Mutating a minibinder against a mycobacterial polyketide cyclase

The target is a polyketide cyclase from Mycobacteriaceae: MTHRYEVLVTRHTQATPSTLFDVVADGSRWSEWARPLINYSIWETRGPADDGGVGAIRAVGTPRFPAREQTTIHEPGHRHGYTIISKTPVRNYQAQVTFTPEQDGTRIDWHGTFESRWRVVGLGYRAVVKYVLTTLATKLTIEAERREALRPTP

The starting binder has 94 residues: DELSMRSDDVKFLLGFSRFAVADVDRDDPDGVEDVAAFIGYSIDVIQDYLRDLAEDEAADPDASDDTKERTARLRAAAHAALRELRELAEELAQ

The predicted pose of the binder on its target:
């Protein structure tokens, strides 16, 4: 019997959806803002537009232990989705991060789902995903706000 | 606080490694391999964290006494975490 697991992390930021999307969708630069957890990040394969679009594969993590993640959703300024195509202890990991404009800033929703035949493995992996997505969402807000603080005002 | 968030990663990785070694089915070689990989990943992260601390310290030689003391505590905790992770890896291999 296969058990399904779900993680949802929400954060609020003053950064715009456009900047948030640009940060997360650039798979070659995750090691600039997601350290120390991710200290290696590179495009293995770029998408059709020579970018992080659907089909692109990023290798992120550490050089010895990268996760290979393939873009499944690419909606600029709104939503970035991906799956893990390298070995995991679970099945069918899928994730997406959505940027929803609010009256004062942007809401970030980072959602991950996966399946496991073993409850102990599933619960353990859920704890790791909960921590990772929480950390990534927080660091994403910091990096996006930093980039916007450096922009010239038009 | 960015230093606090980075040190939380170290604490999480060590804590989960302790749990994973204690909980893994030693008769399941795939499970043992996955835990070993997680410990290896954790070691790589903490080594990178230690390098970042050294670079930050060198870049700010005029840091306050409070900052210097905090950095020293973080460095010591990271080294202690590495020692324990290496011990956990050895335990798992037996």
């Amino acid at each position: 019997m296969t058990h399904r697991y779900e993680v949802l992390v929400t954060r609020h930021t003053q950064a715009t959806p456009s900047t948030l999307f640009d940060v997360v969708a650039d798979g070659s630069r995750w090691s600039e803002w997601a350290r120390p957890l991710i200290n290696y990040s590179i495009w293995e394969t770029r998408g059709p537009a020579d970018d992080g679009g659907v089909g692109a594969i990023r290798a992120v993590g550490t050089p010895r232990f990268p996760a290979r993640e393939q873009t499944t959703i690419h909606e600029p300024g709104h939503r970035h989705g991906y799956t893990i195509i390298s070995k995991t202890p679970v099945r069918n990991y899928q994730a997406q991060v959505t940027f929803t404009p609010e009256q004062d800033g942007t809401r970030i929703d980072w959602h991950g789902t996966f399946e496991s035949r073993w409850r102990v493995v599933g619960l353990g992996y859920r704890a790791v995903v909960k921590y990772v997505l929480t950390t990534l969402a927080t660091k994403l807000t910091i990096e996006a706000e930093r980039r916007e603080a450096l922009r010239p005002t038009p | 606080d960015e230093l606090s968030m980075r040190s939380d990663d170290v604490k999480f990785l060590l804590g989960f490694s302790r749990f994973a070694v204690a909980d893994v089915d030693r008769d399941d070689p795939d499970g043992v391999e996955d835990v070993a990989a997680f410990i290896g990943y954790s070691i790589d992260v903490i080594q990178d964290y230690l390098r970042d601390l050294a670079e930050d310290e060198a870049a700010d030689p005029d840091a306050s006494d409070d900052t210097k003391e905090r950095t020293a505590r973080l460095r010591a905790a990271a080294h202690a975490a590495l020692r324990e992770l290496r011990e956990l890896a050895e335990e798992l291999a037996q």

The site has a helical face, including target G124, V128 and Y131, which meets binder helix 1. Binder helix 2 lies mainly against target loops carrying R35, P36, L37, T62, R64, F65 and K87. All structures and binding effects described here are computed predictions, not measurements.

What follows from F to W at position 16 and V to E at position 45? F16 rests on target G124 and V128, and V45 on target P36 and L37. Computed binding goes down sharply, with no reliable placement of the binder. The larger ring may crowd the target helix, or the charge may suit a nonpolar patch poorly.

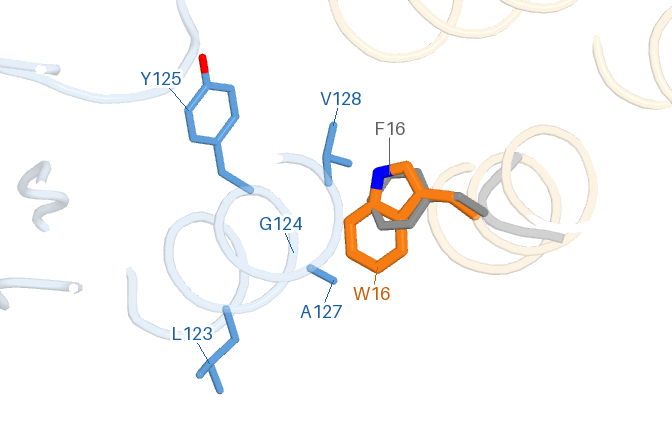
F to W at position 16 on the earlier pose, near target G124 and V128, with the old side chain gray, the new orange and the target blue. Here and below, any dashes link polar atoms that lie close in one sampled model; the text counts only contacts that most of the models share.

How does the starting design respond to R to V at position 6, F to N at 12 and Y to I at 41? R6 touches target P36, and F12 target V128 and Y131. Y41 lies against target G61, T62 and F65 and hydrogen-bonds to the target's L37 backbone. The variant ranks far lower and its pose is uncertain, plausibly because both helices give up an aromatic anchor.

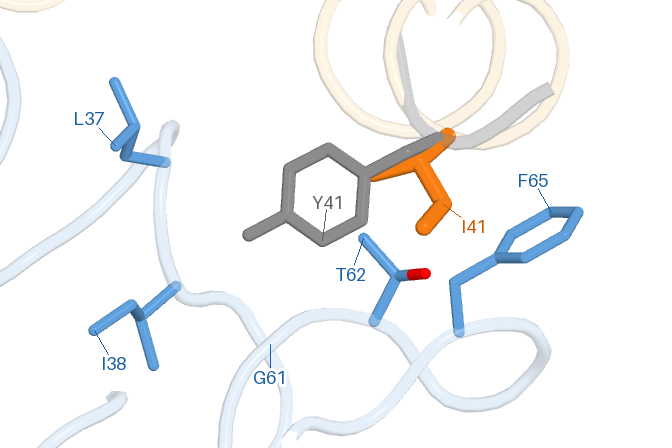
Y to I at position 41 on the earlier pose, near target L37, T62 and F65.

What about Y to W at position 41 with D to W at 44? Both old residues contact target T62 and F65, and D44 forms a salt bridge with target R64. The pair is predicted to be strongly deleterious. No dependable pose emerges, but the tryptophans probably sacrifice polar bonds while crowding the loop.

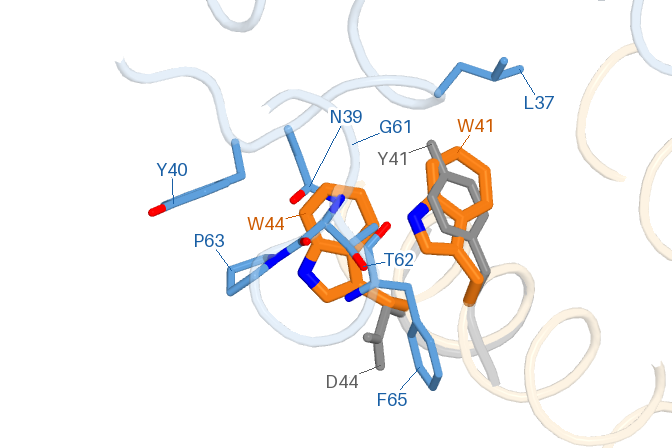
Tryptophans at positions 41 and 44 on the earlier pose, near target L37, T62 and F65.

What comes of A to N at position 37 and R to E at 51? A37 touches target F65, while R51 has no consistent partner. The variant ranks higher and becomes the best design so far. N37 still touches target F65, and helix 1 actually sheds some packing, so the contacts do not explain the gain.

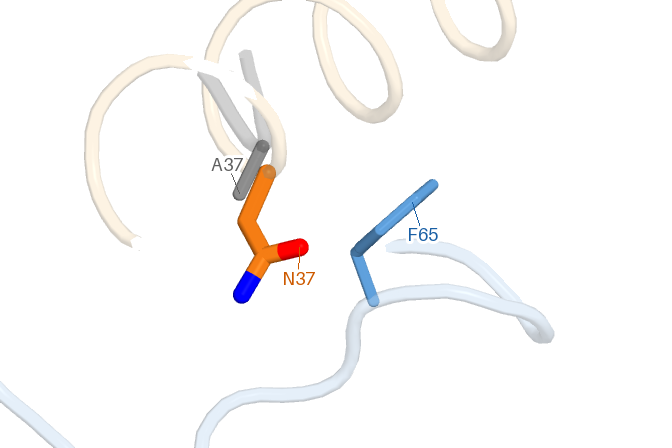
A to N at position 37, beside target F65.

With N37 and E51 in place, what do D to N at position 23 and V to M at 45 do? D23 meets target V120, and V45 sits on target P36 and L37. They are predicted to weaken binding greatly, leaving the pose unresolved. Methionine is nonpolar like valine, but may be too long here.

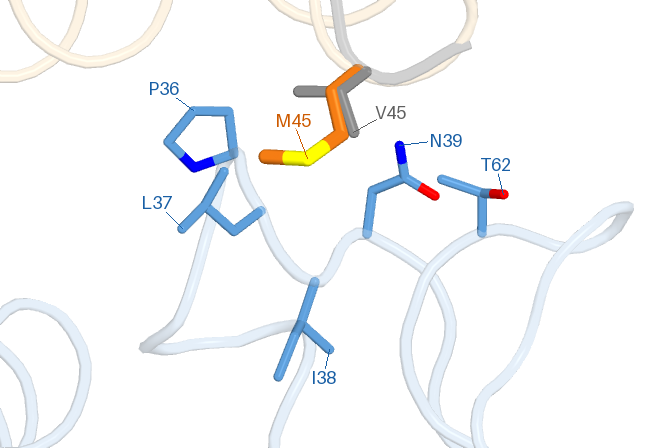
V to M at position 45 on the earlier pose, near target P36 and L37.

How do D to F at position 9 and G to W at 40 fare? D9 hydrogen-bonds to target Y131 and touches target P36 and L37, while G40 grazes target R64 and F65. Computed binding falls steeply, and the binder has no clear placement. Phenylalanine cannot replace aspartate's side-chain hydrogen bond, and tryptophan may not fit where glycine sat.

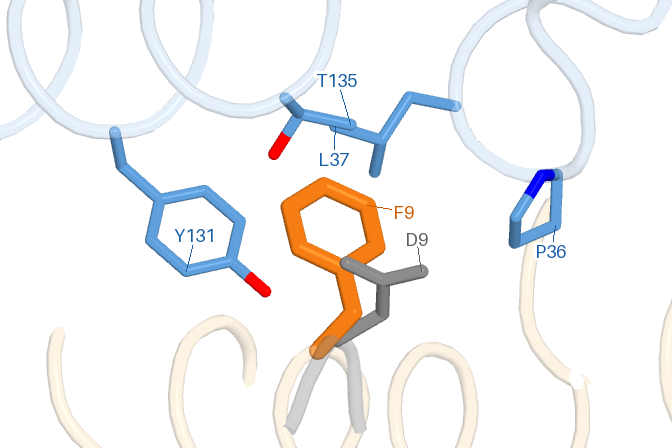
D to F at position 9 on the earlier pose, near target L37 and Y131.

What if D to N at position 23 comes with A to R at 59? D23 contacts target V120, and A59 has no regular contact. The result is predicted to be neutral, and neither mutation is kept. N23 still meets target V120, and binder M5 picks up target K139. This points to methionine at 45 as the likelier problem in the earlier pairing.

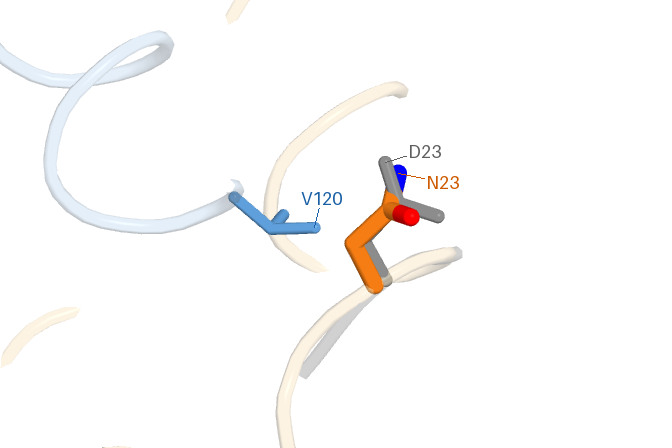
D to N at position 23, beside target V120.

Where does a variant with L to R at position 13 and D to P at 34 rank? L13 touches target L37, while D34 pairs with target K87 and rests on target P89. It ranks far lower, without a trustworthy pose. Arginine brings charge to a nonpolar contact, while proline removes a salt bridge and may distort helix 2. Either could be responsible.

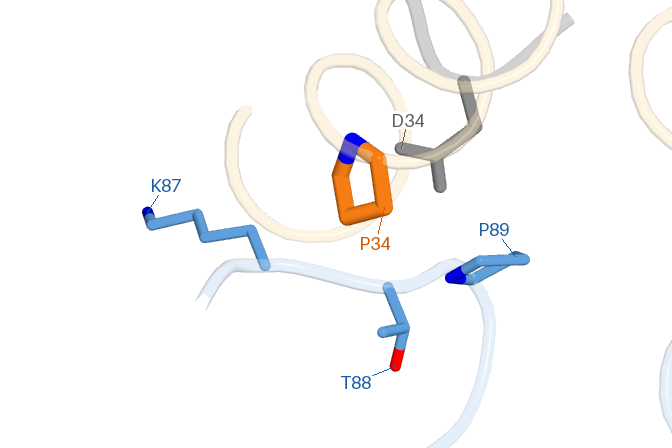
D to P at position 34, near target K87, T88 and P89.

What is the effect of Y to I at position 49 and D to P at 52? Y49 only brushes target P36, and D52 forms a salt bridge with target R35. Computed binding goes up, and both mutations are carried forward. I49 settles against target P36 and binder F38 gains target V128, although the salt bridge and some packing elsewhere disappear. A better fit at 49 may outweigh those losses, but neither mutation is tested alone.

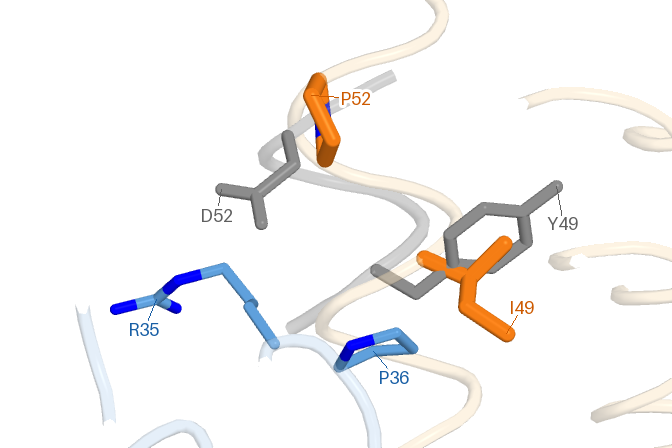
Y to I at position 49 and D to P at 52, near target R35 and P36.

How does this design take N to H at position 37 and G to Q at 40? N37 touches target F65, and G40 has a backbone hydrogen bond with target R64. The mutations are predicted to weaken binding severely, and no pose is convincing. Room for larger side chains beside this loop may be limited.

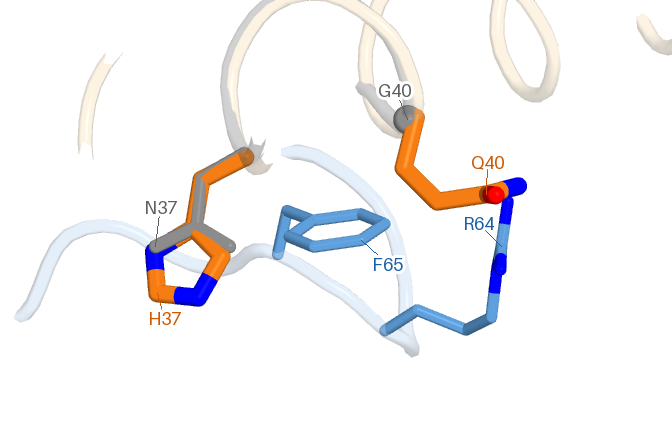
N to H at position 37 and G to Q at 40 on the earlier pose, near target R64 and F65.

What happens with D to F at position 9, F to A at 12 and D to S at 44? D9 and F12 both engage target Y131, and D44 bonds to target T62 and R64. Computed binding drops a long way, with the binder's position undetermined. The combined loss of hydrogen bonding, aromatic packing and a salt bridge is a plausible cause.

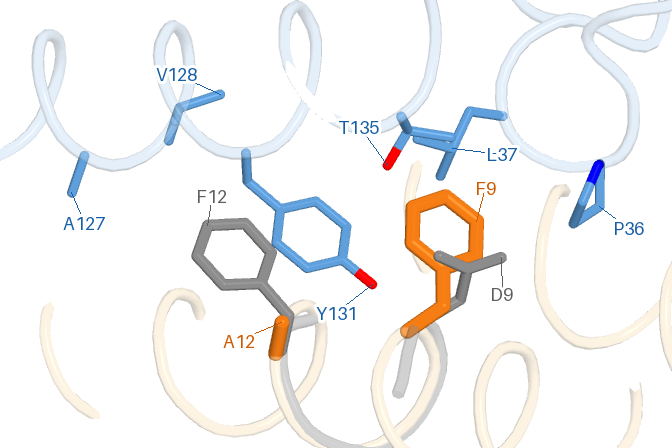
D to F at position 9 and F to A at 12 on the earlier pose, near target V128 and Y131.

And N to V at position 37, F to L at 38 and Y to R at 41? N37 and Y41 share target F65, and F38 lies on target V128. This variant ranks far lower and sits differently. V37 moves to target K87, T88 and P89, L38 to target V121 and G124, and R41 to target V128. The lost rings may help set the original orientation.

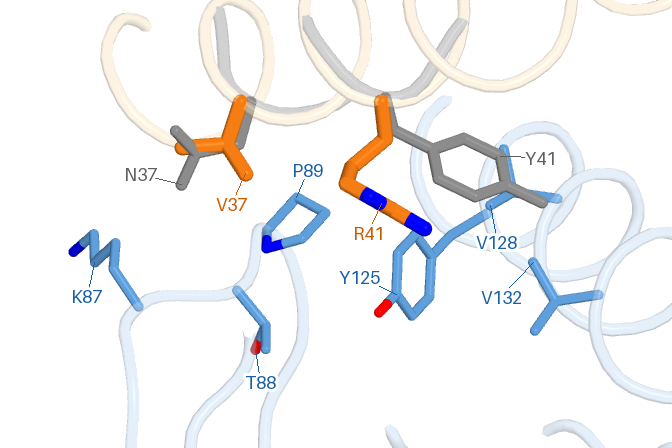
Y to R at position 41 and N to V at 37, with the old binder laid onto the variant's pose, near target K87, P89 and V128.

What results from D to N at position 23, D to E at 44 and P to L at 52? D23 skims target V120, D44 bonds to target T62 and R64, and P52 has no lasting contact. The set is predicted to be beneficial and joins the best design so far. E44 keeps those bonds and also reaches target N39 and F65, L52 covers target R35 and P36, and binder E55 pairs with target R35. N23 changes little, so the gain probably comes from position 44, position 52 or both. Replacing proline may also steady the helix.

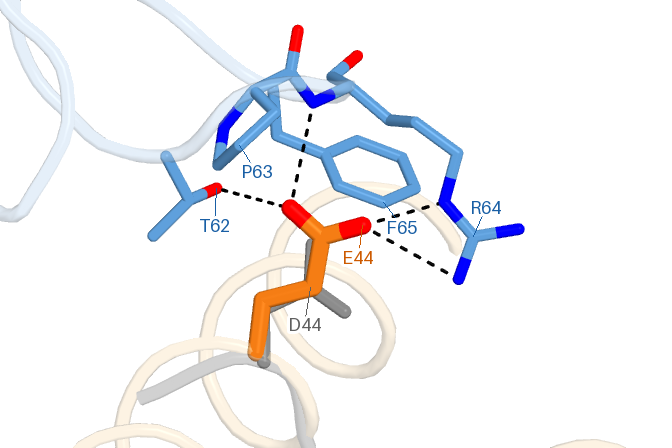
D to E at position 44, near target T62, R64 and F65.

How do V to W at position 45 and I to Y at 49 compare? Both old residues touch target P36, and V45 also meets target L37. They are predicted to be highly deleterious, yielding no settled pose. Earlier designs accommodate Y49, so excess bulk at 45 is the likelier cause.

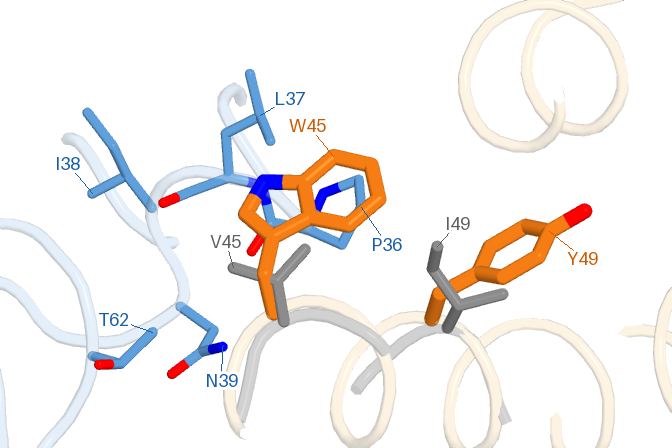
V to W at position 45 and I to Y at 49 on the earlier pose, near target P36 and L37.

What of D to Y at position 9, V to Y at 45 and D to E at 48? D9 hydrogen-bonds to target Y131, V45 rests on target P36 and L37, and D48 pairs with target R35. Computed binding goes down heavily, and the pose is unclear. The tyrosines may overfill the space around target L37, though the effect of E48 cannot be separated out.

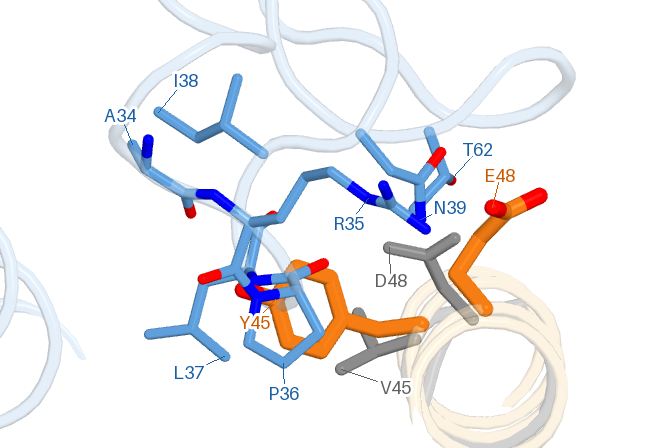
D to E at position 48 and V to Y at 45 on the earlier pose, near target R35, P36 and L37.

How does the ranking respond to L to F at position 13 and G to S at 40? L13 now has no stable contact, and G40 just reaches target F65. It stays about level, and the mutations are not retained. F13 meets target L37 and S40 packs against target F65, but lost contacts with target K87 and K139 may offset this. Serine seems small enough for position 40.

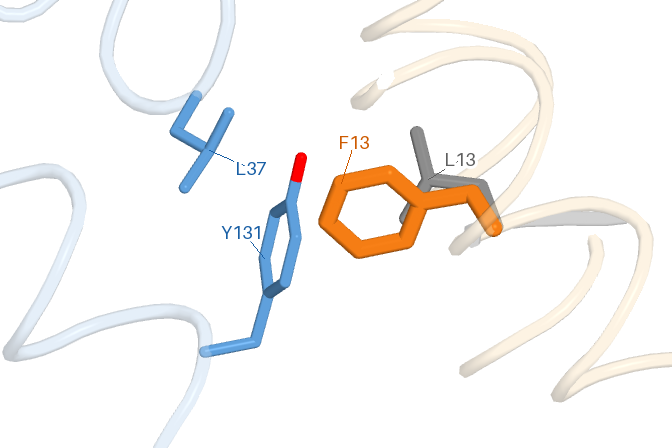
L to F at position 13, near target L37 and Y131.

What do D to W at position 34 and E to D at 44 bring? D34 contacts target K87 and P89, and E44 spans target N39, T62, R64 and F65. Computed binding is about unchanged, so neither is adopted. W34 lies on target T88, P89 and Y125, binder D30 and E33 take over pairing with target K87, and D44 retains target T62 and R64. Either the changes cancel, or the acid's length at 44 matters little.

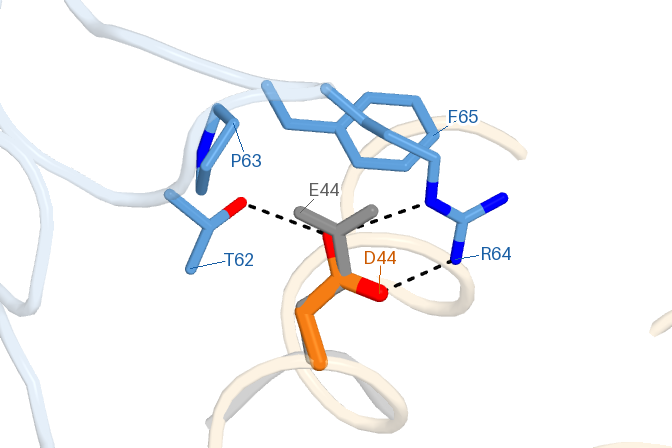
E to D at position 44, near target T62, R64 and F65.

The best design overall carries N23, N37, E44, I49, E51 and L52. It ranks far higher than the start, and its interface is predicted with confidence.

Its sequence is: DELSMRSDDVKFLLGFSRFAVANVDRDDPDGVEDVANFIGYSIEVIQDILELLAEDEAADPDASDDTKERTARLRAAAHAALRELRELAEELAQ

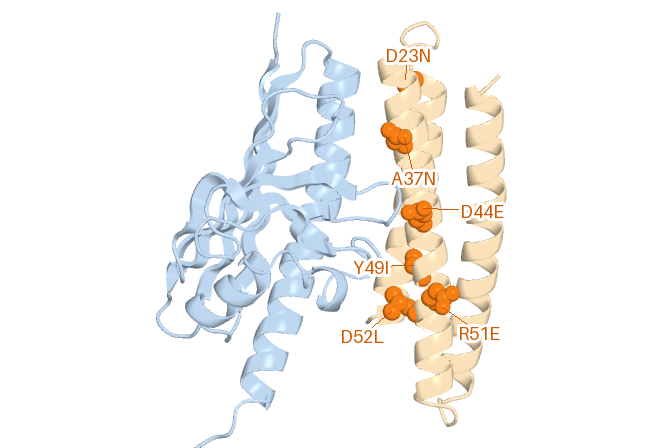
The final complex, with the target pale blue, the binder pale orange and side chains that differ from the start as orange spheres.

Against the target's helical face, the predictions favor binder D9 hydrogen-bonding to target Y131, with phenylalanines at 12, 16 and 38 around target V128. Against the loops, they favor binder Y41 reaching the target's L37 backbone, a compact valine at 45, and aliphatic residues at 49 and 52 over target P36. They also favor acids facing the target's positive charges: position 44 for R64, 48 and 55 for R35, and 34 or a neighbor for K87.

The predictions argue against aromatic rings at binder position 9, large side chains at 40, added bulk or charge at 45, and replacing the interface aromatics at 12, 16, 38 and 41. Because the mutations come in groups, each single-position preference remains an inference.